# Substitutions in a nanobody against a TIM barrel protein

The target was a xylose isomerase-like TIM barrel domain-containing protein from the FCB group.

Target sequence: MLQRERAALSKRDRGHKGSSRRPKQDSTVCERVGSPRVKLLYDIYHMQIMEGDVIRTIRENIRWIGHFHTAGNPGRNEIDQSQELNYSAICRAIAETGYKLYIGHEFRPKSDPIEALRRAFEICDQ

Starting nanobody, numbered sequentially along the chain: QVQLVESGGGLVQPGRSLRLSCAASGYTISIELLAWYRQAPGKQRELVASIFPGGSTNYADSVKGRFTISRDNGKNTVYLQMNSLKPEDTAVYYCNVVFADYWGQGTQVTVSS

Co-folded model of the target and the binder:
């Protein structure tokens, strides 16, 4: 089973701290296949708050990145049109680099969790 | 078992330089995004500088041109060279492995006449 994108709903626990460890929330996700090299997690939500310039930074550093996390800002909710990050543009930029590894959705949905994940998958399927 | 230990802080006069070091043990930092933060009394912790595995850096506007972040992966250590220090640079400085969320205990930098 191939894993190009992994959806996970983070608990509202800051103890996960941008980790790529599986949150307990419980959309079904297929794990990676093969033996990937150790690479950087890039948490888009965290980086927007920390320093921004997200798309340029991703393009410049893509060869070091093996996992992305997504969440809406503010609030770490779903990545829909009610939040400030342009995830369509971000995910297109990621796809244009030829990135084939993992994107994880790490948010606390305000709406139905399954619909929030489906929309996130559609937005990031660029 | 993961430890980040900062060193190199101290009391210095304005205009002088300090070099901070942060040595990591129990964790290899070579593939990590690393950062220095600082916190002055009564203030929130703020980002000072960050460095990607490939060497790309970012700096707070208040320190651009004066501070330089670097890394030595062979020594599992990140550095902050602080030149032209000003009283407003007075703070506790923390090193951080950004996405693993490991923090050092901090080192005091005091810039005063």
């Amino acid at each position: 089973m191939l894993q190009r994108e992994r959806a996970a709903l983070s608990k509202r626990d800051r103890g996960h701290k941008g980790s790529s460890r599986r949150p307990k929330q419980d959309s079904t996700v297929c794990e990676r296949v093969g033996s990937p090299r150790v690479k950087l997690l890039y948490d888009i939500y965290h980086m927007q708050i920390m320093e921004g310039d997200v798309i340029r930074t991703i393009r410049e550093n893509i060869r070091w990145i093996g996992h992305f996390h997504t969440a809406g800002n503010p609030g770490r909710n779903e990545i829909d049109q009610s939040q400030e990050l342009n995830y369509s543009a971000i995910c297109r930029a990621i796809a244009e680099t030829g990135y084939k590894l993992y994107i994880g959705h790490e948010f606390r949905p305000k709406s139905d969790p399954i619909e929030a994940l489906r929309r996130a998958f559609e937005i990031c399927d660029q | 078992q993961v430890q980040l230990v900062e060193s190199g802080g101290g009391l210095v006069q304005p205009g002088r330089s300090l070099r901070l070091s942060c040595a990591a043990s129990g964790y290899t930092i070579s593939i990590e995004l690393l950062a220095w933060y600082r916190q002055a009394p009564g203030k929130q912790r703020e980002l000072v500088a960050s460095i990607f595995p490939g060497g790309s850096t970012n700096y707070a506007d208040s320190v651009k041109g004066r501070f330089t972040i670097s890394r030595d992966n062979g020594k599992n250590t990140v550095y902050l060279q602080m030149n032209s220090l000003k009283p407003e640079d007075t703070a506790v400085y923390y090193c951080n492995v950004v996405f693993a969320d490991y923090w050092g205990q901090g080192t005091q930098v005091t810039v005063s006449s």

All structures and binding outcomes below came from computation, and none was measured.

## Across the three CDR loops

The first step changed the nanobody's proline 53 to phenylalanine and aspartate 101 to serine, and was predicted to diminish binding sharply. Pro53, in CDR2, had rested against the target's Trp64, while Asp101, in CDR3, had no lasting contact. The variant could not be placed reliably, and the starting sequence remained the working design.

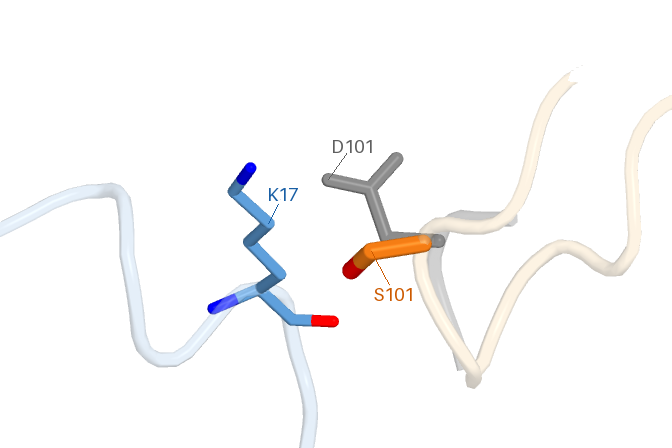
Aspartate 101 to serine, overlaid on the earlier pose with the target's Lys17 (old side chain gray, new orange, target blue). Dashes in these pictures mark polar contacts in a single prediction; only those that persist from model to model count as bonds in the text.

Changing isoleucine 31 to leucine and phenylalanine 52 to tryptophan left predicted binding about the same. In CDR1, Leu31 gave up the target's Val38 and only grazed Leu40 and Trp64. In CDR2, Trp52 kept phenylalanine's contacts with the target's Leu40, Tyr42, Thr57 and Asn61 and added Trp64 and Ile65. However, the nanobody shifted, and CDR3 lost the target's Asp43 and His46. Gains and losses may have cancelled, and neither substitution was kept.

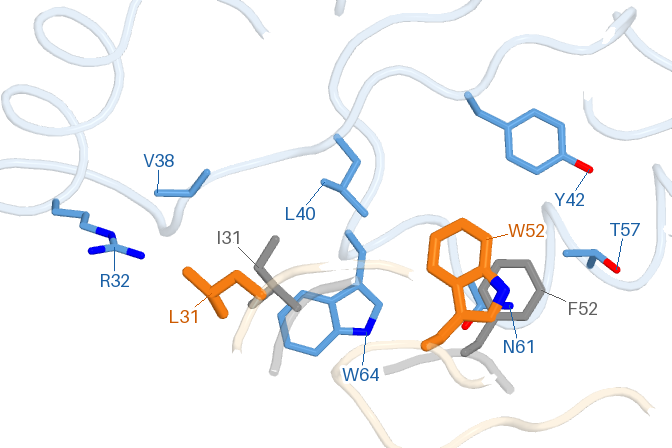
Isoleucine 31 to leucine and phenylalanine 52 to tryptophan, with the target's Val38, Leu40, Tyr42 and Trp64.

A large drop in binding was predicted for valine 98 to lysine with phenylalanine 99 to tryptophan, which were discarded. In CDR3, Val98 had touched the target's His46 and Met50, and Phe99 had covered the strand from Leu40 to Asp43 plus His46 and Met47. No convincing complex emerged. A charge beside methionine or an oversized ring could each have been responsible.

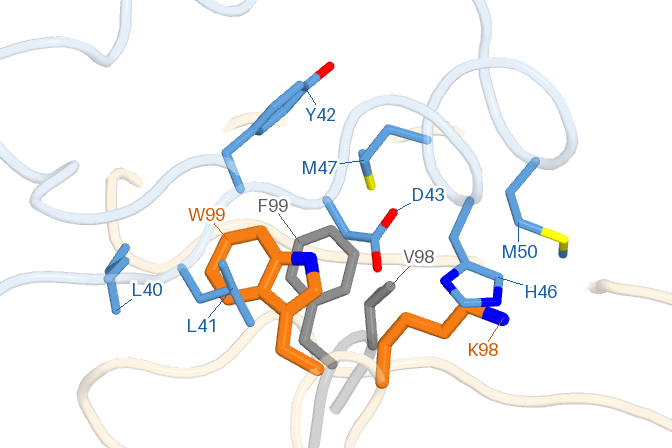
Valine 98 to lysine and phenylalanine 99 to tryptophan, with the target's Tyr42, His46, Met47 and Met50.

## CDR2 and the surface around the target's Glu51

Phenylalanine 52 to tryptophan, paired with asparagine 58 to arginine, was predicted to boost binding. Trp52 again extended to the target's Trp64 and Ile65. Asn58 had hydrogen-bonded to the target's Glu51, whereas the longer, positive Arg58 lay against Glu51, formed salt bridges with Asp53 and Glu60, and hydrogen-bonded to Thr57. As the nanobody shifted, its Ser56 gained a hydrogen bond to Glu60, though CDR3 again lost Asp43 and His46.

Arginine's match to this acidic patch plausibly helped, but the step did not separate the two substitutions. Both entered the working design.

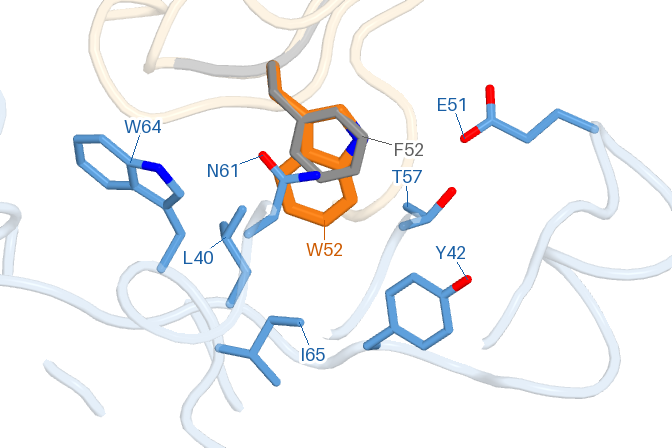
Phenylalanine 52 to tryptophan, with the old binder overlaid on the new pose beside the target's Tyr42, Trp64 and Ile65.

On its own, arginine 58 to glutamate was predicted to diminish binding greatly and was rejected. No dependable pose was found. A negative side chain facing the target's Glu51, Asp53 and Glu60 would probably have turned attraction into repulsion.

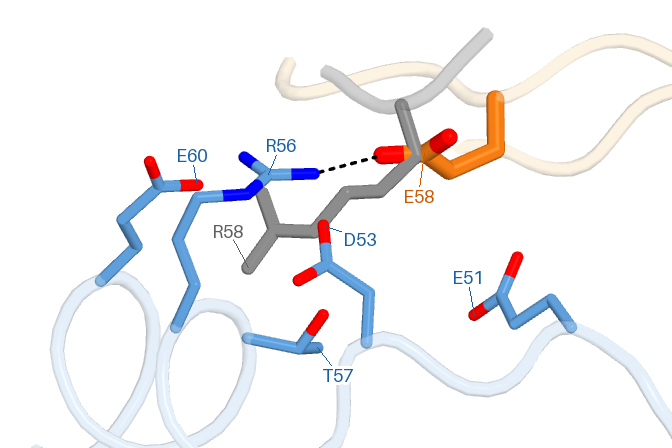
Arginine 58 to glutamate, with the target's Glu51, Asp53 and Glu60.

Leucine 33 to methionine with arginine 58 to glutamine also diminished predicted binding severely, leaving the working design unchanged. Leu33, in CDR1, had contacted the target's Met47. Neutral glutamine could not reproduce arginine's salt bridges, but with two substitutions and no credible pose, the cause stayed uncertain.

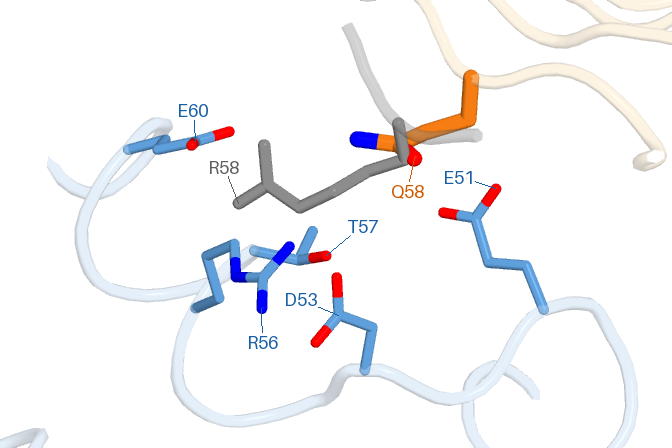
Arginine 58 to glutamine, with the target's Asp53, Thr57 and Glu60.

The next step, tryptophan 52 to threonine, was predicted to diminish binding steeply and was dropped. The indole ring had spanned the target's strand at Leu40 and Tyr42 and its helix at Thr57 and Asn61. Threonine was probably too small to bridge them, and the variant had no well-defined position on the target.

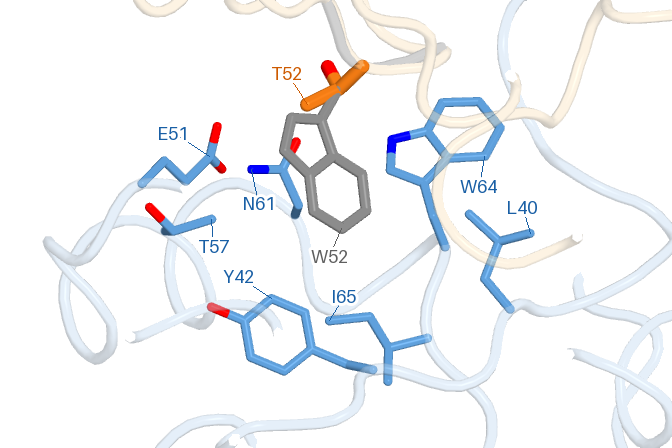
Tryptophan 52 to threonine, overlaid on the earlier pose with the target's Leu40, Tyr42, Thr57 and Asn61.

Predicted binding fell far below the working design's with tyrosine 27 to leucine and proline 53 to isoleucine, so neither was retained. Tyr27, in CDR1, had made no consistent contact, while Pro53 had met the target's Trp64. The complex became uncertain, perhaps because proline's rigid ring had shaped CDR2, although a structural role for Tyr27 was also possible.

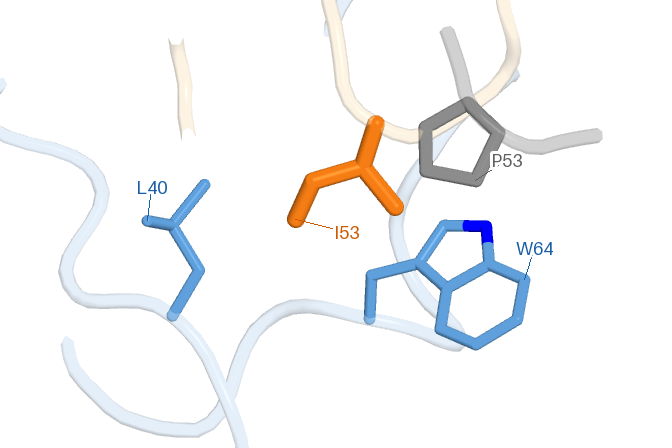
Proline 53 to isoleucine, with the target's Leu40 and Trp64.

Serine 56 to lysine was predicted to diminish binding, and serine stayed. The substitution traded a hydrogen bond to the target's Glu60 for a salt bridge with the same residue, so the contacts did not explain the decline. In general, an exposed salt bridge may not repay the cost of ordering a flexible lysine and displacing water.

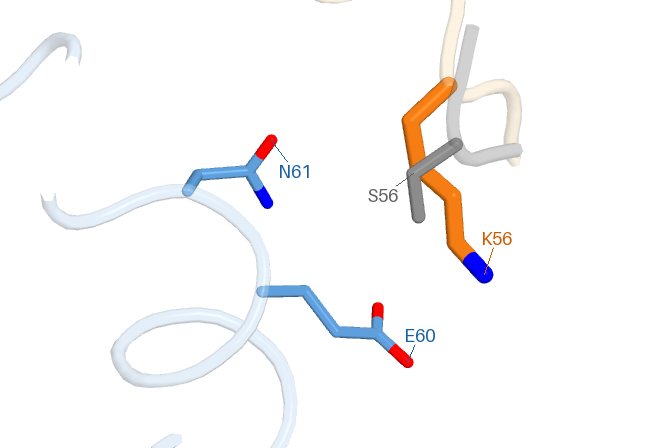
Serine 56 to lysine, with the target's Glu60 and Asn61.

Returning tryptophan 52 to phenylalanine while changing glycine 54 to aspartate was predicted to diminish binding heavily. Gly54 had only brushed the target's Arg63 and Trp64. The smaller ring may have covered too little surface, or aspartate may have strained a turn that needed glycine. No trustworthy pose was available to settle this, and the pair was set aside.

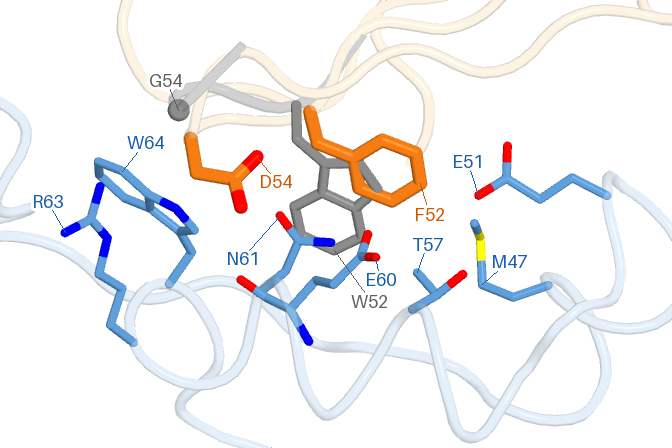
Tryptophan 52 to phenylalanine and glycine 54 to aspartate, overlaid on the earlier pose with the target's Thr57, Asn61, Arg63 and Trp64.

For isoleucine 31 to valine with arginine 58 to alanine, the prediction was again greatly diminished binding, and neither was kept. Val31 preserved the contact with the target's Val38, but Ala58 scarcely reached Glu51 and made no salt bridges. The nanobody moved, and its Ser56 lost the hydrogen bond to Glu60. These losses suggested that position 58 was the likelier cause.

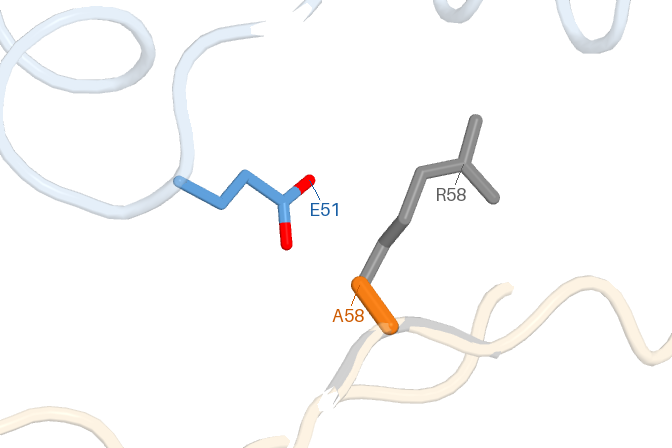
Arginine 58 to alanine, with the old binder overlaid on the new pose beside the target's Glu51.

## CDR1, CDR3 and the target's strand

Isoleucine 31 to asparagine with phenylalanine 99 to tyrosine was predicted to diminish binding and was not adopted. Polar Asn31 only skimmed the target's Val38, Leu40 and Trp64. Phe99 had contacted the target's Leu40, Leu41, Tyr42 and Met47, but Tyr99 retained only Leu41. Both substitutions brought polar groups to largely hydrophobic surface, and either could have mattered.

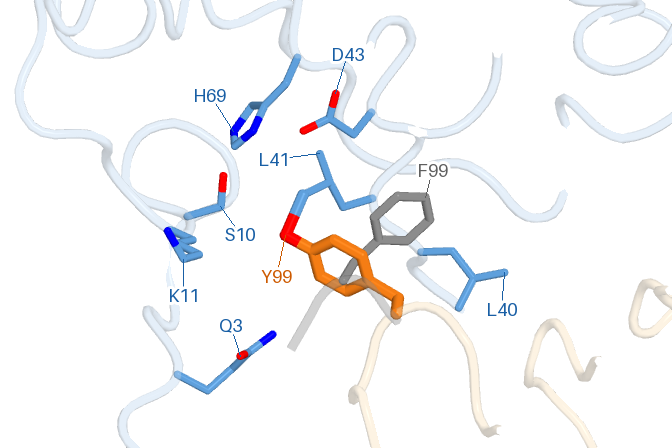
Phenylalanine 99 to tyrosine, with the target's Leu40, Leu41 and Asp43.

Changing tyrosine 27 to phenylalanine and leucine 33 to threonine led to a large predicted loss of binding, and the working design stood. The variant could not be positioned with confidence. Since Tyr27 had lacked a regular partner, one possible cause was that short, polar threonine could not replace leucine against the target's Met47.

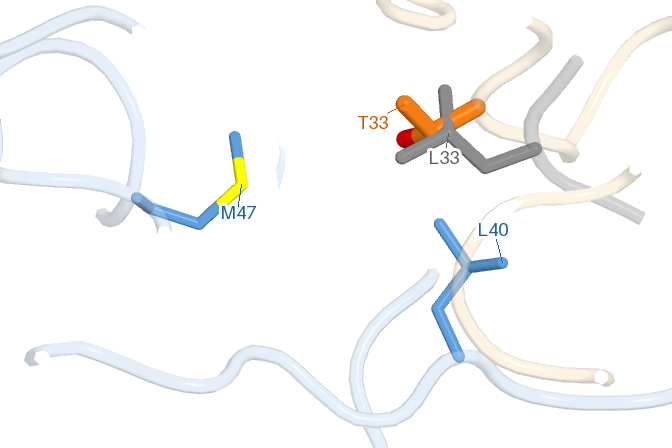
Leucine 33 to threonine, with the target's Leu40 and Met47.

## CDR2 and its neighbors along the target's helices

Arginine 58 to isoleucine was predicted to diminish binding drastically and was discarded. Isoleucine offered neither charge nor side-chain hydrogen bonds to the target's Asp53, Thr57 and Glu60, and no reliable pose resulted. Along with the other replacements here, this suggested a need for arginine's combination of reach and positive charge.

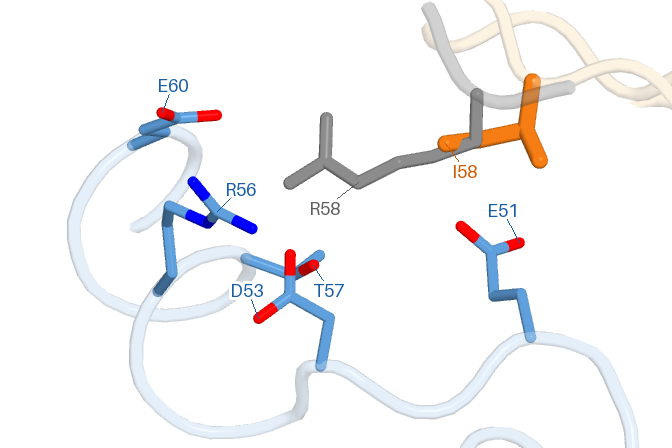
Arginine 58 to isoleucine, with the target's Asp53, Thr57 and Glu60.

Serine 50 to tyrosine was predicted to boost binding. Serine had offered a hydrogen bond to the target's Glu51. Tyrosine kept such a bond and also laid its ring against Met50 and Glu51, probably gaining buried surface without sacrificing the polar interaction.

The nanobody resettled, with Trp52 reaching the target's Met47, Arg58 forming a salt bridge with Glu51, and Val98 regaining His46. In exchange, its Leu33, Leu47 and Trp52 lost the target's Met47, Glu51 and Trp64, respectively. Tyr50 joined Trp52 and Arg58 in the working design.

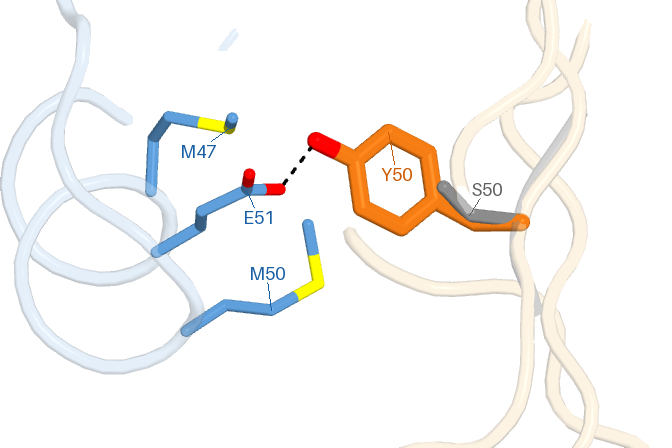
Serine 50 to tyrosine, with the old binder overlaid on the new pose beside the target's Met47, Met50 and Glu51.

Tyrosine 50 to valine with phenylalanine 99 to arginine was predicted to diminish binding sharply and was rejected. Valine could not supply tyrosine's hydrogen bond to the target's Glu51, and arginine put a charge where Phe99 had covered the strand, His46 and Met47. No plausible pose remained, and either lost ring might have accounted for that.

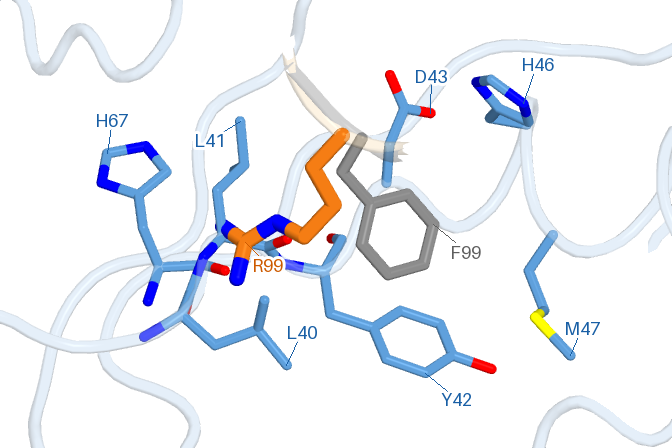
Phenylalanine 99 to arginine, overlaid on the earlier pose with the target's Leu40, Tyr42, Asp43 and Met47.

Made alone, proline 53 to phenylalanine greatly diminished predicted binding, so proline stayed. Pro53 had still rested on the target's Trp64, and the variant had no dependable placement. Every variant lacking this proline had fared poorly, suggesting that its compact shape or backbone constraint mattered more than extra hydrophobic bulk.

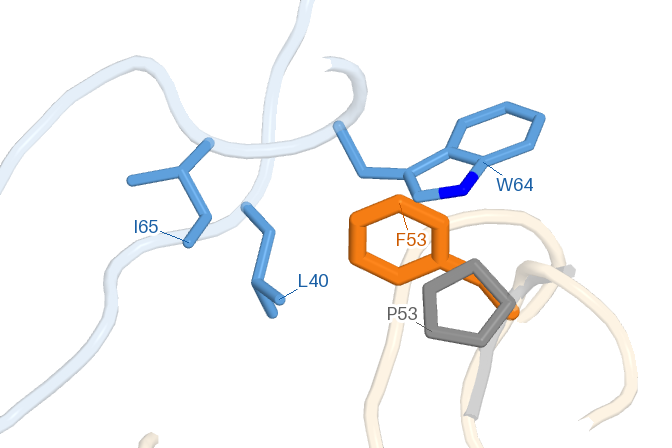
Proline 53 to phenylalanine, overlaid on the earlier pose with the target's Leu40, Trp64 and Ile65.

Tryptophan 52 to phenylalanine with arginine 58 to glutamine was predicted to diminish binding severely, and neither was carried forward. Glutamine removed a positive charge near the target's Arg56, but also the means of forming salt bridges with Glu51 and Asp53, while phenylalanine offered less surface to the target's strand and helices. The unreliable pose left their separate effects unresolved.

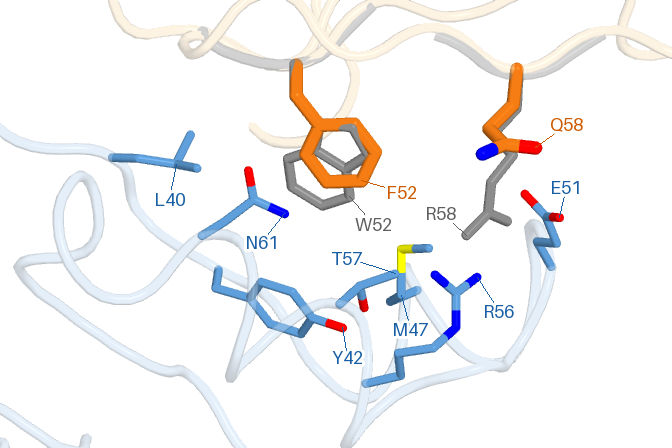
Tryptophan 52 to phenylalanine and arginine 58 to glutamine, overlaid on the earlier pose with the target's Tyr42, Met47, Glu51 and Arg56.

## The whole interface

The best design carried serine 50 to tyrosine, phenylalanine 52 to tryptophan and asparagine 58 to arginine. It was predicted to bind far better than the starting nanobody, with moderate confidence in the modelled interface.

Final sequence: QVQLVESGGGLVQPGRSLRLSCAASGYTISIELLAWYRQAPGKQRELVAYIWPGGSTRYADSVKGRFTISRDNGKNTVYLQMNSLKPEDTAVYYCNVVFADYWGQGTQVTVSS

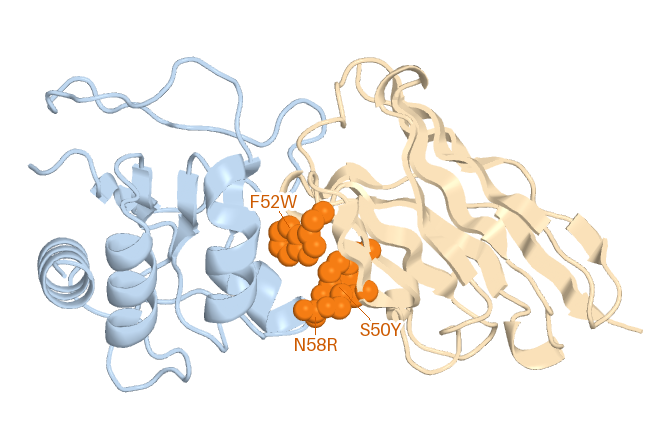
The final complex, with the target pale blue, the nanobody pale orange and the substituted side chains as orange spheres.

The predictions favored a binder whose CDR2 matched both the hydrophobic and the acidic parts of this surface. That meant tyrosine at 50 to cover the target's Met50 and hydrogen-bond to Glu51, a large aromatic ring at 52 across Leu40, Tyr42, Met47, Thr57 and Asn61, and arginine at 58 to pair with Glu51 and Asp53. Proline at 53 was favored against the target's Trp64. The nanobody's Ile31, Val98 and Phe99 supplied nonpolar support, although they were only ever varied alongside other positions.

The predictions argued against an acidic or neutral replacement for Arg58, a small side chain at 52, a bulky one at 53, and lysine at 56 despite its salt bridge. More tentatively, they disfavored added charge or polarity at positions 31, 33, 98 and 99.